Side-chain swaps in a minibinder against a DUF736 protein

The binder covers a patch of β-strands and neighbouring loops on a DUF736 domain-containing protein from Hyphomicrobiales. The strands present aromatic and small nonpolar side chains, while the surrounding surface includes the amino terminus and several acidic and polar residues. All structures and binding effects described here are computed, not measured.

Target sequence: MAVIGEFTTSGNTILGTVRTLTVGFKARLNPIDRTSRDAPDFRVMSGTAEVGAAWKSTSSDGEPYISVKLDDPSFPAPITAALWPSETDGDYALVWSRQKRDG

Starting binder sequence: SLSRRDVRRILRQYARHSPEARRLARRAERYIREGRVRRAIRAVRRLIAQAERYADEEPLKYSPYYFLFRRILKQLRAQ

Predicted starting complex, target first:
């Protein structure tokens, strides 16, 4: 499991940092009013750049999390990750897992 | 903070995932119930490590337990 970001709640936004080997930026999850079931719950911003979207979700065991997709022309590939509530109220960890090859 | 009922629910949900998870979760639950704080801390640290390894393969399934067990550990250390 790779924690690639740390986020905290400030009012109705969730803000923090994303850091991988080649990618590093400050990010904000700004809530949006959904117009359809499939629309995201958040727009992800870094400064004035929109770098992704996020959706509230629930794990198979019923634990809430936020699904995050980050995509920008400067990224080699889109980043798919999950925000999990961490050990402090209002805080989240952004988790990415390397897809393991066989054996 | 997590109530005693919440802690018990989390441990029992986690225990369903494997015999190894069940053994560690039952040990942690017993030490917490008996007030054996130092032993409870050690058992929860083992749960954290186990959940982290499981989350390497199935992150949506096990990552919540990693963070929930870290919260339990924080509460135990505050006693």
């Amino acid at each position: 499991m790779a924690v690639i970001g740390e986020f905290t709640t400030s009012g109705n936004t969730i803000l923090g940092t994303v850091r991988t080997l080649t990618v590093g930026f400050k990010a904000r999850l700004n809530p949006i009013d959904r117009t359809s079931r499939d629309a995201p719950d958040f727009r992800v911003m870094s400064g004035t750049a929109e770098v992704g979207a996020a959706w509230k979700s629930t794990s198979s065991d019923g634990e809430p999390y936020i699904s995050v997709k980050l995509d920008d022309p400067s990224f080699p590939a889109p980043i798919t990750a999950a925000l999990w509530p961490s050990e402090t109220d209002g805080d989240y960890a952004l988790v990415w897992s390397r897809q393991k090859r066989d054996g | 903070s997590l109530s005693r009922r919440d802690v018990r629910r989390i441990l029992r949900q986690y225990a369903r995932h494997s015999p190894e998870a069940r053994r560690l979760a039952r040990r942690a639950e017993r030490y917490i119930r008996e007030g054996r704080v130092r032993r409870a801390i050690r058992a929860v640290r083992r749960l954290i490590a186990q959940a982290e390894r499981y989350a390497d393969e199935e992150p949506l399934k096990y990552s919540p337990y990693y963070f929930l067990f870290r919260r339990i550990l924080k509460q135990l250390r505050a006693q």

The 79-residue binder has four helices. Helix 4 lies across the target's Trp84, Ala93 and Val95 and reaches the loop from Ser86 to Asp89. Helix 3 meets the target's Met1, and helix 1 approaches its Asp61. Each mutant is built on and compared with the baseline, the best design up to that point.

1. The swaps F67V and R71K both fall in helix 4. The binder's Phe67 rests against the target's Trp84, Ser86, Ala93 and Val95. Its Arg71 hydrogen-bonds to the target's Ser86 backbone, lies against Glu87 and forms a salt bridge with Asp89. In the model, the pair leaves the binder much worse at binding, and the baseline stands. No reliable bound arrangement emerges. Valine probably covers too little of the nonpolar patch, and lysine keeps the charge without arginine's broad hydrogen-bonding group, but the two effects cannot be separated.

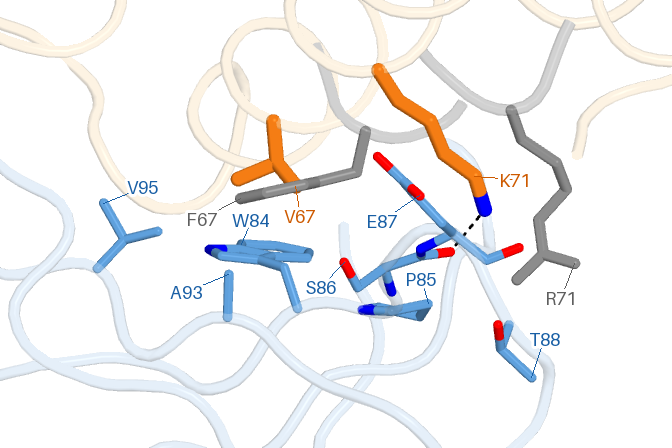
F67V and R71K near target Trp84, Ser86, Glu87 and Val95, with old side chains in gray, new ones in orange and target residues in blue. These views use one predicted model apiece and draw its polar contacts as dashes; a bond that most other predictions lack is treated as absent in the text.

2. R71I alone replaces the arginine that engages the target's Ser86, Glu87 and Asp89. This mutant shows a large loss in computed affinity and is dropped. The model cannot place it on the target with confidence. Isoleucine offers neither a positive charge nor a side-chain hydrogen-bond donor, so it is likely a poor partner for this acidic loop.

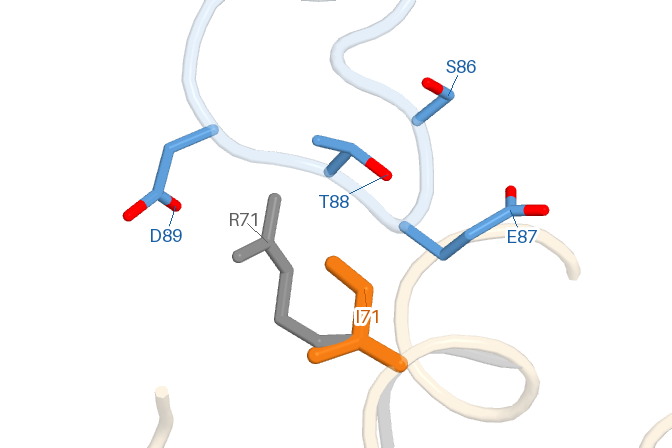
R71I, superimposed on the baseline pose, beside target Ser86, Glu87, Thr88 and Asp89.

3. Q13R, in helix 1, is combined with R70Q, in helix 4. The binder's Gln13 only grazes the target's Asp61 and Glu63, whereas its Arg70 lies along the target's Glu87 and forms a salt bridge with it. The double swap reduces predicted affinity and is not kept. Arg13 gains a hydrogen bond to the Asp61 backbone and a salt bridge with Glu63, and the binder's Tyr65 now presses on Asp61, but Gln70 scarcely reaches Glu87. The lost charge pair may outweigh these gains, although neither swap is tested alone.

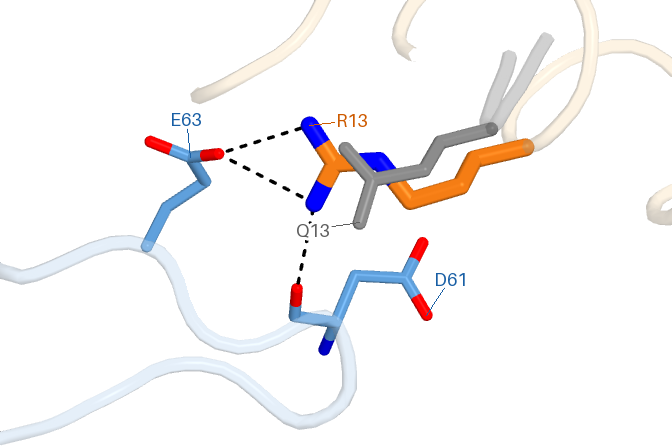
Q13R beside target Asp61 and Glu63.

4. S63L changes a helix 4 serine that sits against the target's Trp84. The expectation from the model is that it greatly weakens binding, so the baseline is retained. The complex has no dependable geometry. Although leucine suits nonpolar surroundings, there may be too little room for it where the helix runs close to the tryptophan.

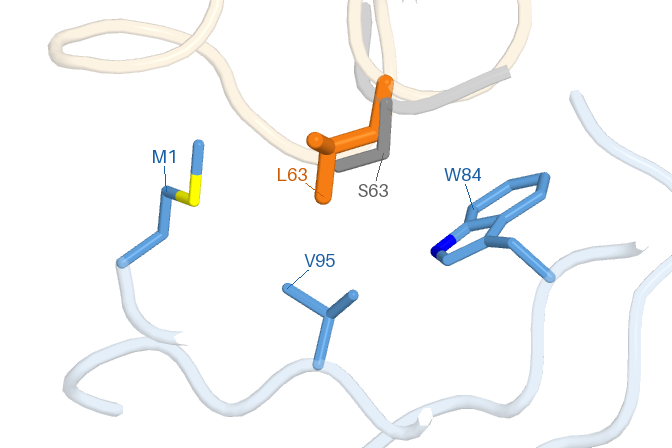
S63L among target Met1, Trp84 and Val95.

5. L60R and K74T lie toward opposite ends of helix 4. The binder's Leu60 contacts the target's Tyr65, and its Lys74 hydrogen-bonds to the target's Thr88. Introducing both gives a steep decline in predicted binding, and neither is carried forward. The binder's position becomes uncertain. A long, charged arginine may fit poorly at the aromatic site, or threonine may be too short to reach Thr88; either or both could be responsible.

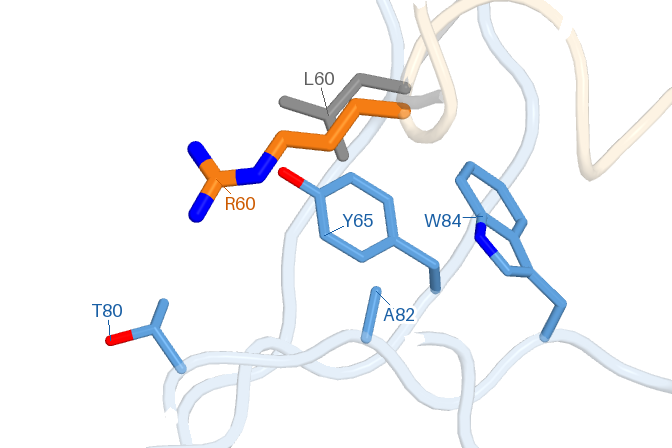
L60R, superimposed on the baseline pose, near target Tyr65, Thr80, Ala82 and Trp84.

6. L60W puts a large aromatic side chain in place of the leucine touching the target's Tyr65. In the model, the binder appears worse at binding, and the swap is discarded. Trp60 keeps the Tyr65 contact and spreads onto the target's Thr80, Ala81, Ala82 and Ser97. These contacts do not explain the loss, but they show that a wider footprint need not improve a design.

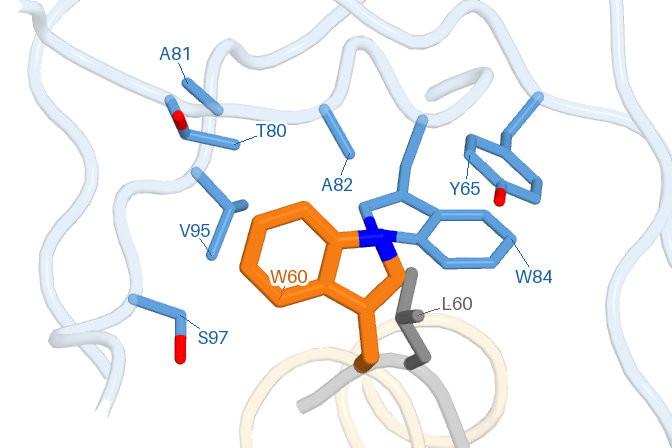
L60W with target Tyr65, Thr80, Ala81, Ala82 and Ser97.

7. L24V and L60H are made together. The binder's Leu24, in helix 2, has no persistent contact with the target, and its Leu60 leans on the target's Tyr65. The mutant shows a gain in computed affinity and becomes the baseline. Val24 also stays clear of the target, while His60 only brushes the target's Trp84. A compact, polar ring might suit this site, or Val24 might act through the binder's own fold. The contacts give no clear explanation, and neither swap can be credited alone.

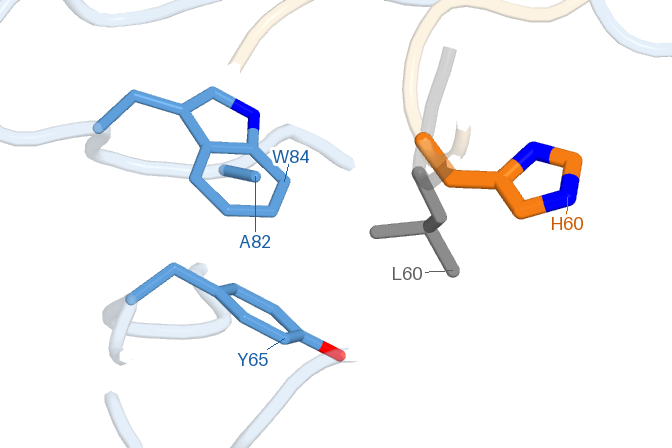
L60H near target Tyr65, Ala82 and Trp84.

8. R9E reverses the charge of a helix 1 arginine that, in the current baseline, forms a salt bridge with the target's Glu63. The swap sharply reduces predicted affinity and is rejected. The model finds no convincing way to dock the mutant. Glutamate would turn an attraction into a repulsion, which suggests that this face of helix 1 should stay positive opposite the acidic target residues.

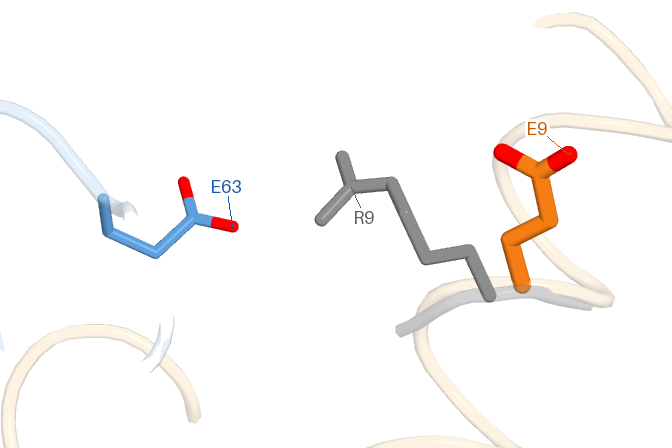
R9E opposite target Glu63.

9. S63T and R77L are both in helix 4. The binder's Ser63 adjoins the target's Trp84, and its Arg77 makes no lasting target contact. The pair is expected to weaken binding, and the baseline is unchanged. Thr63 touches the target's Met1 and Val95 as well as Trp84, and Leu77 stays off the interface. The binder's Phe67, however, loses a contact that it makes with Met1 in the baseline. The extra methyl group may crowd this region, consistent with mutant 4, though R77L could also contribute.

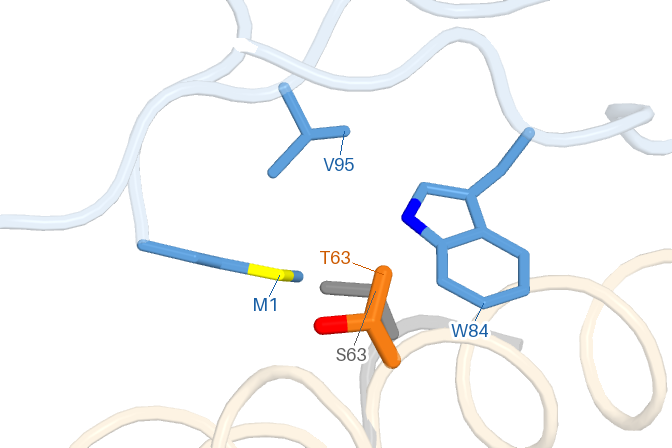
S63T among target Met1, Trp84 and Val95.

10. D56S and Y66F alter two binder residues that meet the target's Met1. Asp56, in helix 3, hydrogen-bonds to its backbone, and Tyr66, in helix 4, rests against it. Together the swaps bring a large decline in modelled binding and are set aside. No trustworthy complex results. Serine is shorter than aspartate and uncharged, so it may fail to hold the target's amino terminus, but the loss of the tyrosine hydroxyl could matter too.

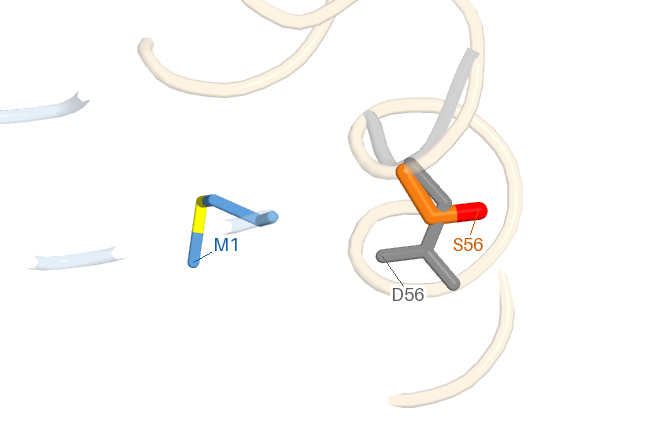
D56S, superimposed on the baseline pose, beside target Met1.

11. D56N and S63G replace the aspartate bonded to the target's Met1 backbone and the serine next to the target's Trp84. In the model, the binder becomes far worse at binding, so the baseline stays. Its placement on the target is again unresolved. Asparagine keeps the size of aspartate but not the charge, which may matter near an amino terminus. Glycine removes side-chain packing and tends to destabilize helices. Both Asp56 mutants carry a second swap, so a need for the carboxylate remains an inference.

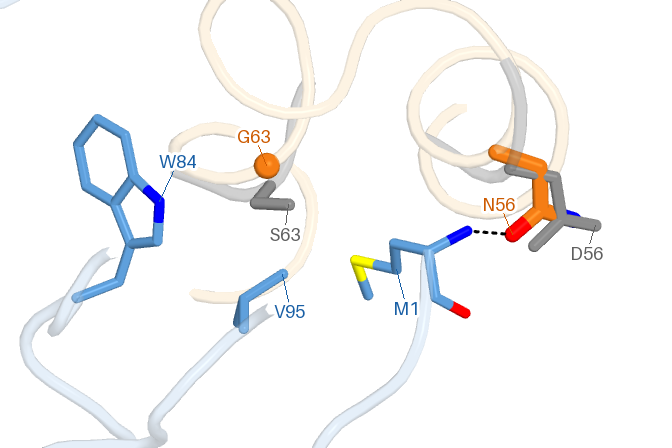
D56N and S63G near target Met1, Trp84 and Val95.

12. D6E, in helix 1, and V37L, in helix 3, change binder residues with no regular contact with the target. This mutant gives a gain in predicted affinity and is adopted as the baseline. Neither new side chain engages the target, but the binder's His60 now settles against the target's Tyr65. Glutamate and leucine generally favor helices more than aspartate and valine do, so a steadier binder fold is a plausible cause. The share due to each swap is unknown.

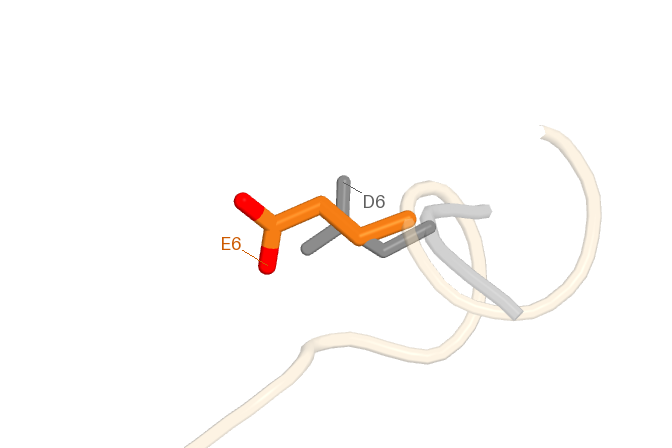
D6E, with no target residue close enough to be drawn.

13. A55R lengthens a helix 3 alanine that nestles against the target's Met1. The swap greatly lowers computed affinity and is not retained. The model does not arrive at a credible bound structure. A methyl group probably allows a close approach to Met1 that a bulky side chain obstructs, and a positive charge may also be unwelcome near the amino terminus.

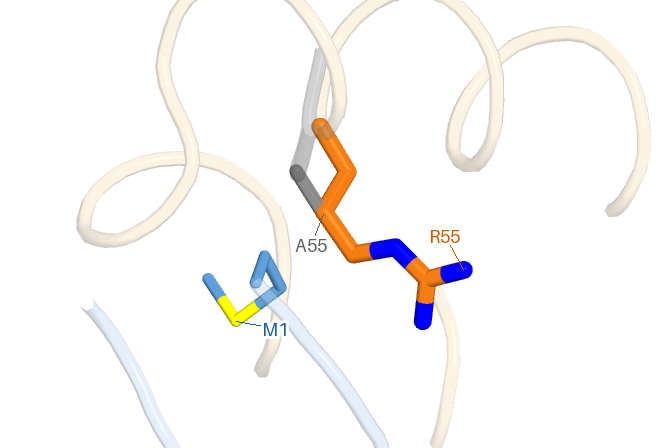
A55R beside target Met1.

14. Q13N shortens a helix 1 glutamine that now hydrogen-bonds to the target's Asp61 backbone and to Glu63. The swap is predicted to strengthen binding, and the mutant becomes the baseline. Asn13 keeps the backbone bond and gives up the one to Glu63, while the binder's Arg16 gains a salt bridge with Asp61. The shorter amide may let helix 1 sit where Arg16 can reach that carboxylate. This would also fit mutant 3, where a longer residue at position 13 does not bring that bridge.

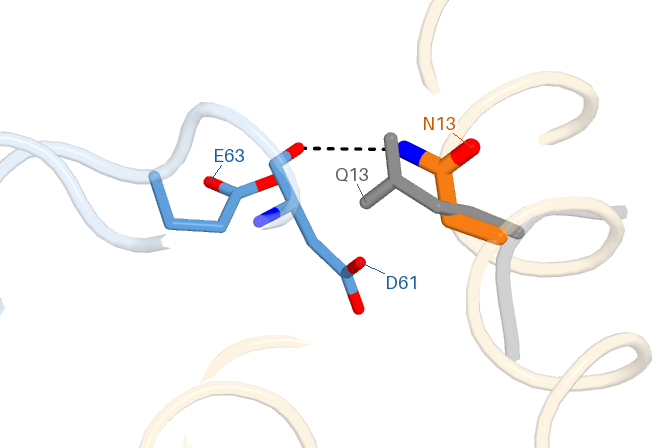
Q13N beside target Asp61 and Glu63.

15. R71H places an imidazole ring where the binder's arginine meets the target's Ser86 backbone, Glu87 and Asp89. Introducing it produces a large decline in predicted binding, and the baseline holds. His71 still lies against Glu87, but the hydrogen bond and salt bridge are gone, and the binder's His60 loses contact with the target's Trp84. Histidine is short and mostly uncharged. Taken with mutants 1 and 2, this suggests that the loop needs arginine's combination of reach, charge and hydrogen-bond donors.

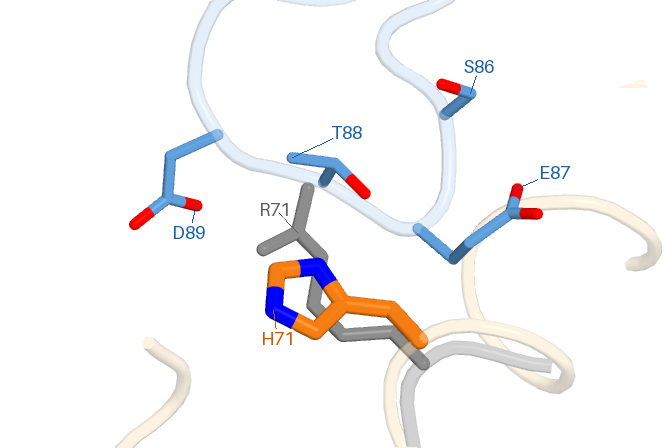
R71H beside target Ser86, Glu87, Thr88 and Asp89.

16. A55L is paired with Y65K. The binder's Ala55 touches the target's Met1, and the binder's Tyr65, in helix 4, both lies against and hydrogen-bonds to the target's Asp61. In the model, the mutant appears much worse at binding and is dropped. Its bound position cannot be established. Leucine may crowd Met1, as arginine seems to in mutant 13. Lysine could pair with Asp61 but lacks the tyrosine's flat, rigid ring. The loss cannot be assigned to either swap.

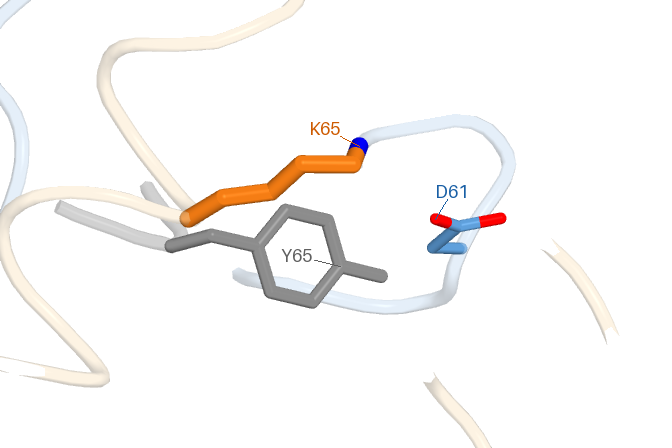
Y65K, superimposed on the baseline pose, beside target Asp61.

Mutant 14 is the best design overall. It carries D6E, Q13N, L24V, V37L and L60H, has a confidently modelled interface, and is predicted to bind far better than the starting binder.

Final binder sequence: SLSRREVRRILRNYARHSPEARRVARRAERYIREGRLRRAIRAVRRLIAQAERYADEEPHKYSPYYFLFRRILKQLRAQ

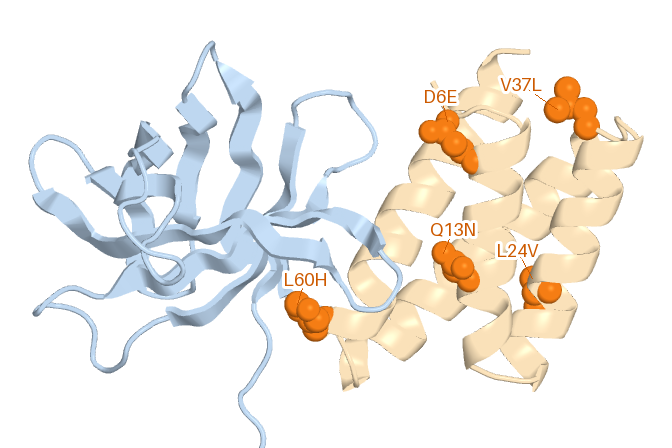
The final complex, with the target in pale blue, the binder in pale orange and side chains that differ from the start as orange spheres.

Against this target, the predictions favor a nonpolar centre bordered by well-placed charges and hydrogen bonds. The binder's Phe67 covers the target's Met1, Trp84, Ala93 and Val95, with Pro64 also on Trp84, although the phenylalanine is never varied alone. The binder's Ala55 and Ser63 appear best kept small, with Asp56 and Tyr66 retained beside the target's Met1. At binder position 60, the favored design has histidine against the target's Tyr65 and Trp84, whereas mutants with tryptophan or arginine fare worse.

Along the acidic borders, the predictions favor arginine at binder position 71 for the target's Ser86 backbone and Asp89, and at position 9 for Glu63. The binder's Arg70 and Lys74 add contacts to Glu87 and Thr88, while its Asn13, Arg16, His17 and Tyr65 gather around the target's Asp61. Helix-favoring swaps away from the interface may also help. The changes to avoid, on these predictions, are added bulk at binder positions 55, 60 and 63, a negative charge facing the target's Glu63, and loss of the arginine at position 71.